# Designing a nanobody against a bacterial GIY-YIG domain-containing protein

The target is a bacterial GIY-YIG domain-containing protein.

Target sequence: MKSFYAYIMASKRNGTLYVGSTSDLIKRVWEHKNKVIPGFSARYNVHILVYYEVHETYIEAARREKRFKNWCRQWKLNLIEELNPEWRDLYEEICS

Starting nanobody, numbered sequentially rather than by an antibody scheme: EVQLVESGGGLVQAGGSLRLSCVASGIDKRIFPMAWYRQPPGNERDWVATISGKIADYADSVKGRFTVSRDNAKNTLYLQMNSLEPEDTATYYCWDLLRRIWGQGTLVTVSS

Modelled complex:
């Protein structure tokens, strides 16, 4: 089954956050880390994968991305602190 | 090994209530965002509700009637279903949004 992802990237603990969705999380995070995506994430060095979730359809992942973008910053911080309190880069986890 | 087990389904009259449970085993104390889906007979699986931290989202068809909640101490996700309608008849599944794990499902049948 193909999976779709909604995710949050960060520049550092409690830093700049970037929200996105994708069908290929490993590739998309690599692109953020290597600044091949022009704009906001490259400008603010958003390179740490701090949160992701998996959906069965593109529409569901896109809905979650839209919800996250409408959340205030504190709600996103609360989610990260609950699920990833060390603000670990989850990239190694998804590549293994 | 992480496993999800749903329970609480059954036969209920229209207008009635049921509370579904989804127990997660093999997980430490950390709770991931989780969702409820349902598959009506002969139809595709539909999203019902998602809970992330303390924020819940619902499909339009169940807003005001269903409430998702969780008990972190028991690693259990709940779906309180009120004012049930025959259209709510389906097998209900829980979904772990981090680990891509489905439960086995629990059948809810709502008769008129």
């Amino acid at each position: 089954m193909k999976s779709f992802y909604a995710y949050i990237m960060a520049s550092k603990r409690n830093g700049t956050l970037y929200v996105g969705s994708t069908s290929d999380l490993i590739k998309r995070v690599w692109e953020h880390k290597n600044k091949v995506i022009p704009g906001f994430s490259a400008r603010y060095n958003v390179h740490i994968l701090v949160y992701y979730e998996v959906h069965e359809t593109y529409i569901e992942a896109a809905r979650r991305e839209k919800r996250f973008k409408n959340w205030c910053r504190q709600w996103k911080l609360n989610l990260i602190e609950e699920l990833n309190p060390e603000w670990r880069d989850l990239y190694e986890e998804i590549c293994s | 090994e992480v496993q999800l087990v749903e329970s609480g389904g059954g036969l209920v009259q229209a207008g009635g209530s049921l509370r579904l449970s989804c127990v997660a085993s093999g997980i430490d104390k950390r709770i991931f965002p989780m969702a409820w889906y349902r598959q009506p007979p002969g139809n595709e699986r539909d999203w019902v509700a998602t809970i992330s931290g303390k924020i819940a989202d619902y499909a339009d068809s169940v807003k005001g009637r269903f409430t998702v909640s969780r008990d972190n101490a028991k690693n259990t996700l709940y779906l309180q279903m009120n004012s049930l309608e025959p259209e709510d008849t389906a097998t209900y599944y829980c979904w772990d949004l981090l680990r891509r794990i489905w439960g086995q499902g629990t059948l809810v049948t709502v008769s008129s």

All structures and outcomes here are computed predictions, and none has been tested in the laboratory.

## The binder's three CDR loops

What does Asp57Leu + Leu97Gln + Arg100His do to the starting binder?

Prediction: The effect is negative. The binder's Asp57 originally forms salt bridges with target Arg64 and Arg67, its Leu97 lies against target Glu53 and His55, and its Arg100 hydrogen-bonds to target Ser3. The variant cannot be placed reliably. Losing the salt bridges is a plausible cause, but no single substitution can be blamed.

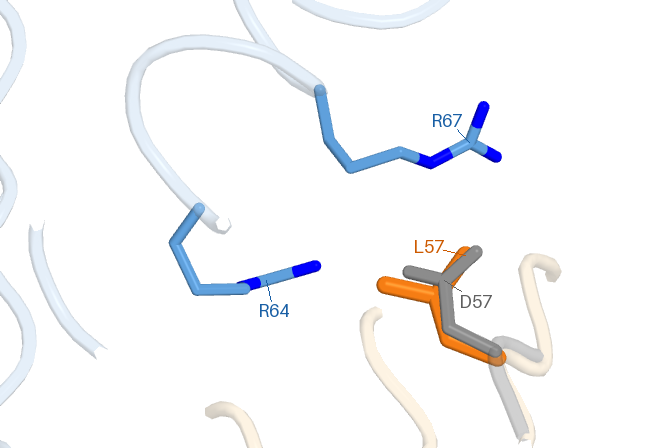
Asp57Leu overlaid on the earlier pose, with the old side chain gray, the new one orange and target Arg64 and Arg67 blue. In every panel, a dashed line is a polar contact in that particular model; the text goes by what most predictions agree on, which may be fewer bonds.

How does Leu98Glu fare in CDR3?

Prediction: It is very harmful. The leucine rests against target Tyr52, and with glutamate no dependable binding arrangement emerges. A charge is probably costly where a hydrophobic side chain sits against the target.

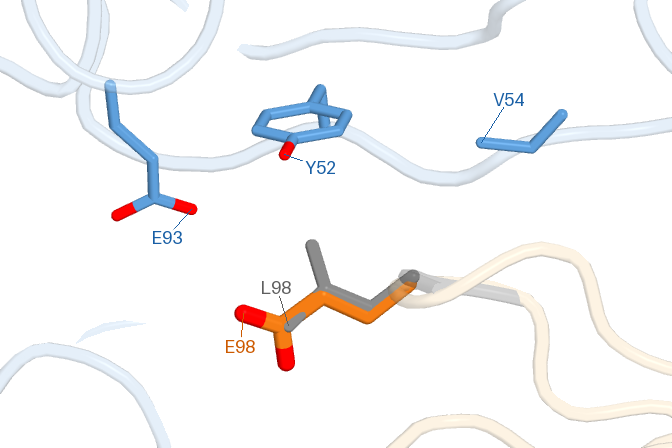
Leu98Glu superimposed on the earlier pose, with target Tyr52, Val54 and Glu93.

What follows from Pro33Ser in CDR1?

Prediction: The substitution is helpful, and this variant becomes the incumbent, the design on which further changes build. Proline contacts target Tyr51 and Leu83, whereas serine hydrogen-bonds to Tyr51, which may explain the gain. The binder's Phe32 also picks up target Leu79 and Glu82, its Leu98 shifts from target Tyr52 to Tyr51, and its Trp95 loses packing against target Val54.

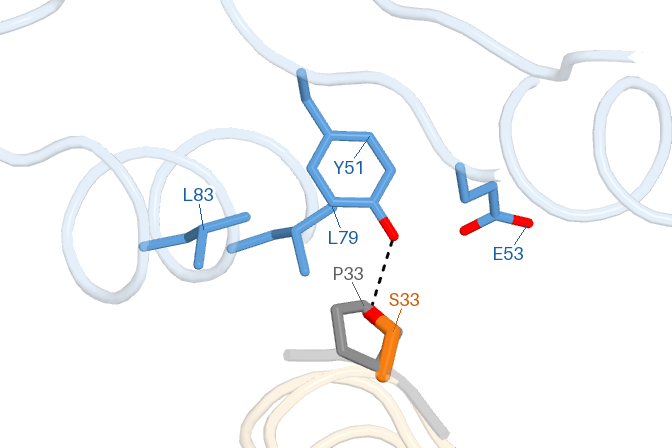
Pro33Ser with target Tyr51, Glu53, Leu79 and Leu83.

What happens with Phe32Val + Leu97Asn + Leu98Ile?

Prediction: The effect is positive, and all three are carried forward. The binder's Val32 keeps target Glu82 and Leu83 but gives up Leu79. Its Asn97 loses target His55 while retaining Glu53 and a backbone-to-backbone hydrogen bond with Val54. Its Ile98 touches target Tyr51, Glu53 and Leu83, as the leucine does in the preceding design.

Elsewhere, binder Ser52 gains target Trp71 and Leu79, and binder Trp95 regains its packing against target Val54. The loops may seat better, though the credit cannot be divided among the substitutions.

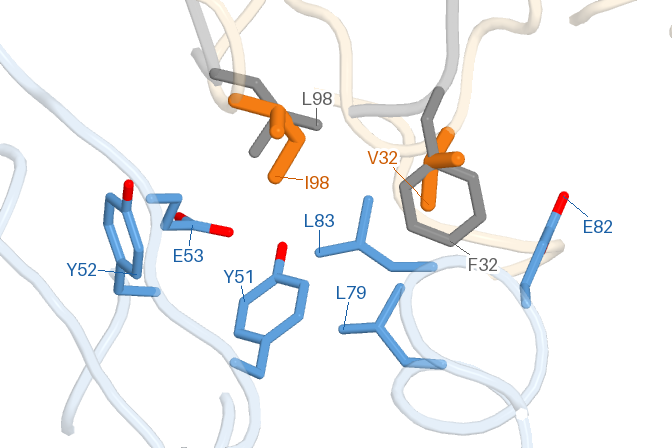
Leu98Ile and Phe32Val with target Tyr51, Tyr52, Glu53, Leu79, Glu82 and Leu83.

What does Asn97Asp do in CDR3?

Prediction: It is strongly harmful. Asparagine sits against target Glu53 and pairs its backbone with target Val54, but the aspartate variant has no trustworthy placement. The two side chains are almost the same size, so repulsion from that glutamate is the likely cause.

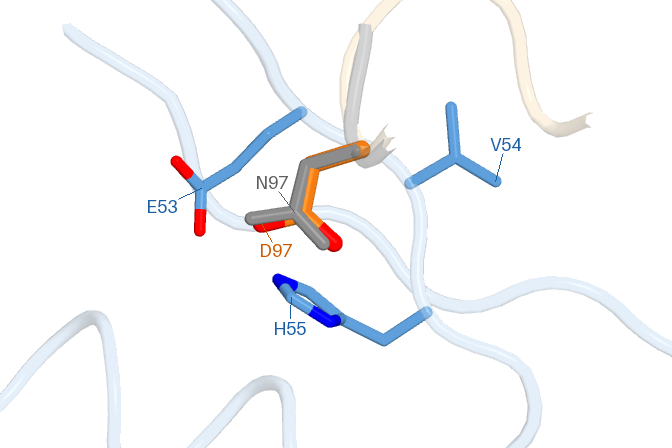
Asn97Asp overlaid on the earlier pose, with target Glu53, Val54 and His55.

## The target's helices

How does CDR2 respond to Ile55Ser + Ala56Tyr + Asp57Tyr?

Prediction: The effect is strongly negative. In the incumbent, Ile55 nestles against target Trp71 and Trp75, Ala56 grazes target Arg67, and Asp57 pairs with target Arg64 and Arg67. The variant docks differently: its Ser55 only brushes target Ile26, its Tyr56 has no consistent partner, and its Tyr57 lies against target Lys27 and Trp30, hydrogen-bonding to the lysine's backbone. Removing hydrophobic and charged anchors together probably undoes the original fit.

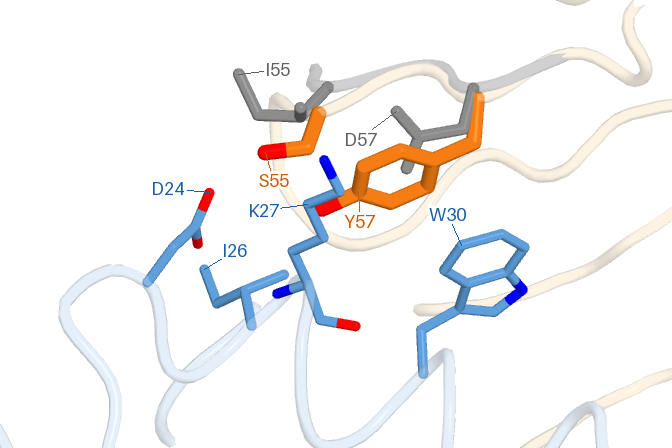
Asp57Tyr and Ile55Ser, with the old binder overlaid on the new pose beside target Asp24, Ile26, Lys27 and Trp30.

What is the effect of Val32Ala in CDR1?

Prediction: It is very harmful. Alanine touches target Glu82 and Leu83 just as valine does, so the contacts do not explain the drop. The smaller side chain may cover this end of the helix less fully.

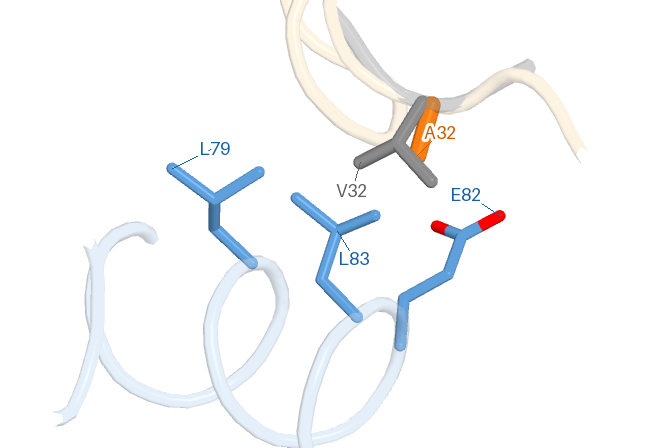
Val32Ala with target Leu79, Glu82 and Leu83.

How does Ile55Phe compare with the incumbent?

Prediction: It has a large negative effect. Phenylalanine still meets target Trp71 and Trp75. However, binder Ser52 loses target Trp71 and Leu79, and binder Ser33 loses its hydrogen bond to target Tyr51 while settling against Glu53. The bulkier ring may push neighboring parts of the binder out of position.

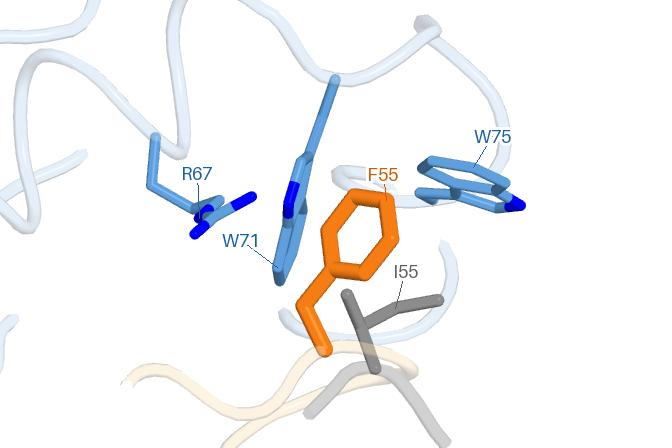
Ile55Phe with target Arg67, Trp71 and Trp75.

## The target's strand and its surroundings

What comes of Ser33Arg in CDR1?

Prediction: The substitution is highly harmful. The incumbent's serine hydrogen-bonds to both Tyr51 and Glu53 on the target, while arginine leaves the binder's placement uncertain. Although its charge could complement the glutamate, arginine is probably too long for a site that accommodates serine or proline.

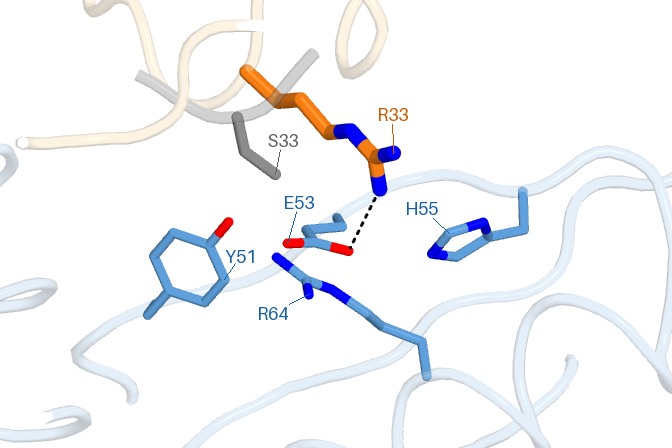
Ser33Arg with target Tyr51, Glu53, His55 and Arg64.

What does Asp57Glu + Asn97Tyr + Arg100Gly change?

Prediction: The combination is harmless but brings no clear gain, so the incumbent stays. The binder's Glu57 keeps the salt bridge to target Arg64, loses the one to Arg67 and adds a hydrogen bond to Trp71. Its Tyr97 preserves the asparagine's contacts and also reaches target His55. Its Gly100 gives up the hydrogen bond to target Ser3 and most contact with Val54. These changes could each be neutral or could cancel out.

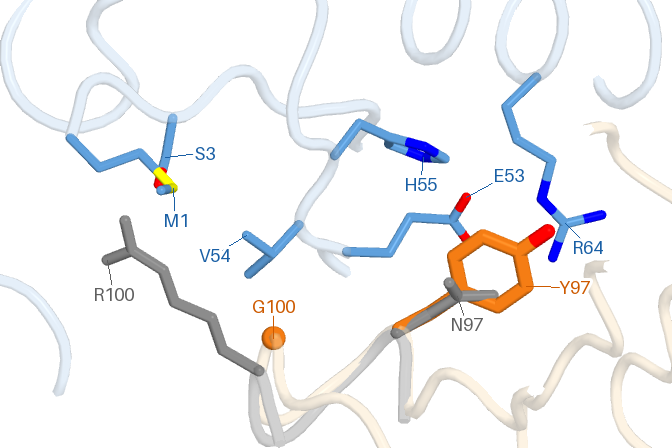
Asn97Tyr and Arg100Gly with target Met1, Ser3, Glu53, Val54, His55 and Arg64.

How does Ser52Gln + Asp57Asn + Ile98Pro turn out?

Prediction: It is very harmful. The incumbent's Ser52 hydrogen-bonds to target Arg64, its Asp57 pairs with target Arg64 and Arg67, and its Ile98 contacts target Tyr51, Glu53 and Leu83. No reliable complex emerges for the variant. Added bulk, lost charge and proline's backbone constraint could each contribute.

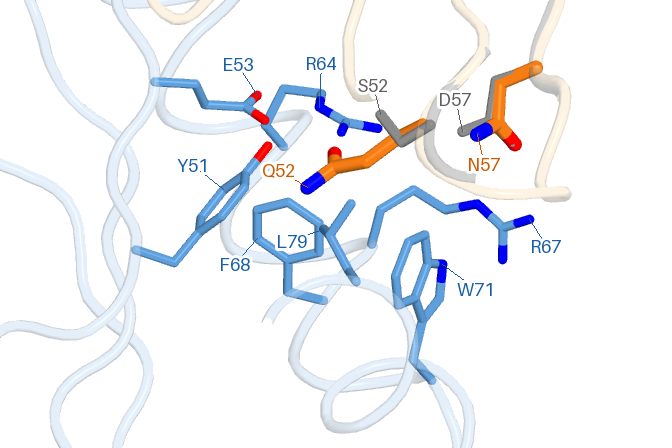
Ser52Gln and Asp57Asn superimposed on the earlier pose, with target residues including Arg64, Arg67, Trp71 and Leu79.

What does Arg100Gly do on its own?

Prediction: It is helpful and joins the incumbent. The arginine hydrogen-bonds to target Ser3 and leans on Val54, whereas glycine scarcely reaches that valine. Binder Trp95 gains contact with target Glu56, and binder Ile98 loses target Glu53.

The contacts offer no clear reason for the gain, though glycine may let CDR3 settle more comfortably. The result suggests that Asp57Glu + Asn97Tyr offsets this benefit in the earlier combination.

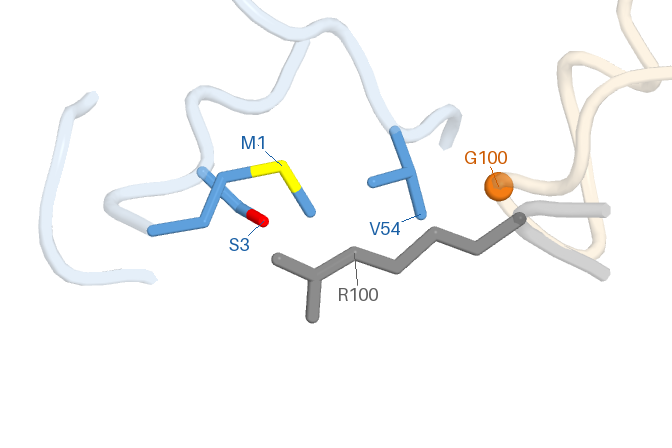
Arg100Gly with target Met1, Ser3 and Val54.

## The surface from target Leu83 to Arg64

What is the outcome of Val32Ile in CDR1?

Prediction: The effect is neutral, and valine stays. Both side chains meet target Glu82 and Leu83, suggesting that either branched hydrophobic residue suffices. Binder Asn97 gains target His55, while binder Asp57 loses its salt bridge to target Arg64, with no evident net cost.

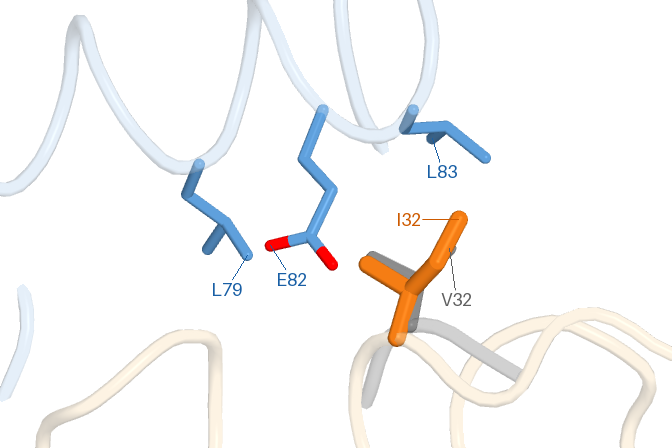
Val32Ile with target Leu79, Glu82 and Leu83.

How does CDR3 respond to Asn97Lys?

Prediction: The substitution is harmful. Lysine retains the contact with target Glu53 and the backbone bond to Val54, but brings a positive charge close to target Arg64. The binder also loses its Ser33 hydrogen bond to target Glu53, its Trp47 contact with target Arg63 and its Asp57 salt bridge to target Arg64. Repulsion plausibly disturbs this network.

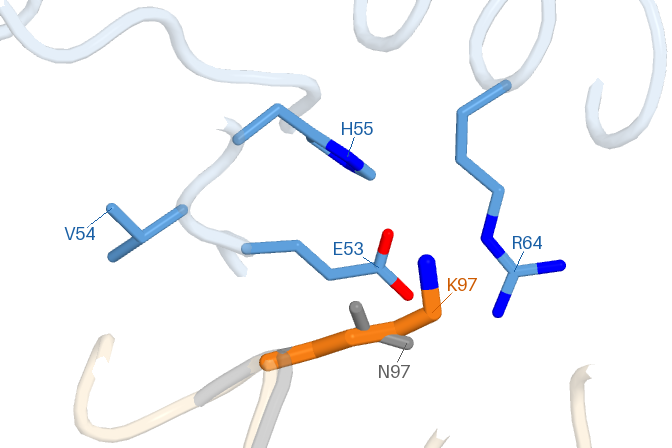
Asn97Lys with target Glu53, Val54, His55 and Arg64.

What happens with Asp57Pro in CDR2?

Prediction: The effect is strongly negative. Aspartate forms salt bridges with target Arg64 and Arg67, and with proline the binder finds no convincing position. Proline both removes the charge and restricts the backbone, and either could be responsible.

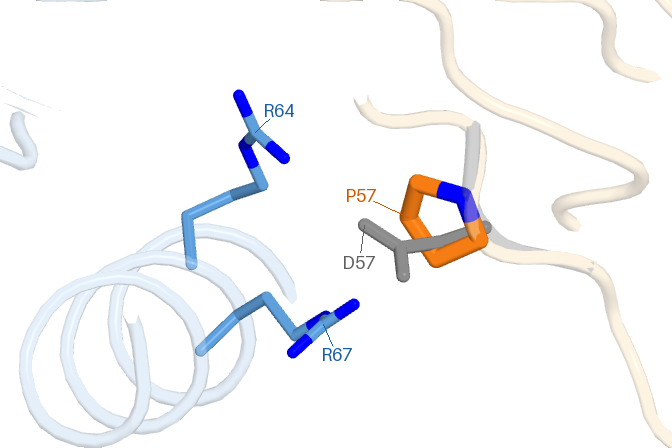
Asp57Pro overlaid on the earlier pose, with target Arg64 and Arg67.

What does Ser52Trp do in CDR2?

Prediction: It is very harmful. Serine hydrogen-bonds to target Arg64 and touches Trp71 and Leu79. Tryptophan instead hydrogen-bonds to target Tyr51 and Glu53 and spreads across Tyr51, Arg64, Phe68, Trp71, Leu79 and Leu83. The binder's Trp47, Thr50 and Lys54 gain contacts too.

In CDR1, however, Arg30 and Val32 lose their hold on target Glu82, and Ser33 loses its bond to target Glu53. The large ring may wedge that loop aside, so a broader set of contacts need not mean a better fit.

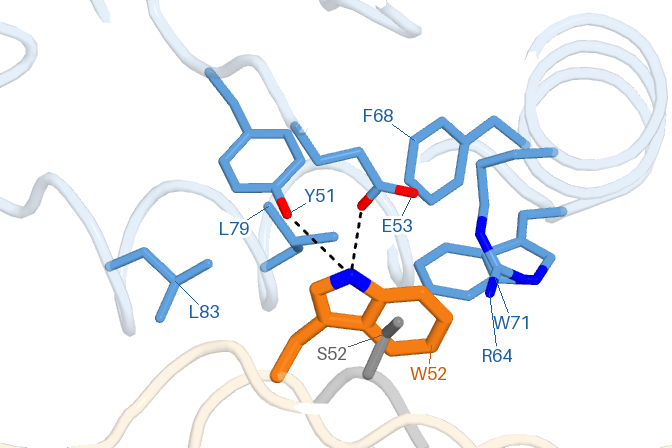
Ser52Trp with target Tyr51, Glu53, Arg64, Phe68, Trp71, Leu79 and Leu83.

## The whole interface

The best design carries Phe32Val + Pro33Ser + Leu97Asn + Leu98Ile + Arg100Gly. Its predicted improvement over the start is large, and its interface is modelled with confidence.

Final sequence: EVQLVESGGGLVQAGGSLRLSCVASGIDKRIVSMAWYRQPPGNERDWVATISGKIADYADSVKGRFTVSRDNAKNTLYLQMNSLEPEDTATYYCWDNIRGIWGQGTLVTVSS

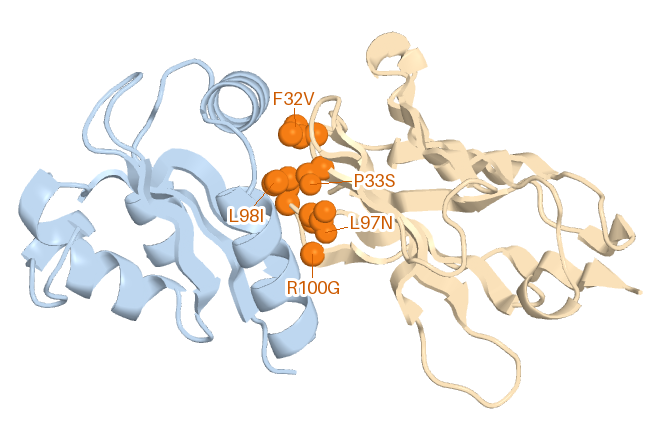
The final complex, with the target pale blue, the binder pale orange and the side chains that differ from the start as orange spheres.

In CDR1, the predictions favor valine or isoleucine at position 32 against target Glu82 and Leu83, and a small hydrogen-bonding serine at 33 facing target Tyr51 and Glu53. In CDR2, they favor a small Ser52, an aliphatic Ile55 against target Trp71 and Trp75, and an acidic residue at 57 beside target Arg64 and Arg67.

In CDR3, they favor an uncharged residue such as asparagine at 97, its backbone paired with target Val54, a hydrophobic residue at 98 against target Tyr51 and Leu83, and glycine at 100.

Several unvaried binder residues also support the modelled interface, though their importance is untested. Arg30 and Arg70 meet target Glu82, Tyr37 meets target Glu60, Trp47 meets target Arg63, and Trp95 and Trp102 meet target Glu56.

The predictions argue against either charge at binder position 97, an acid at 98, proline at 57, alanine at 32, and much bulkier side chains at 33, 52 or 55.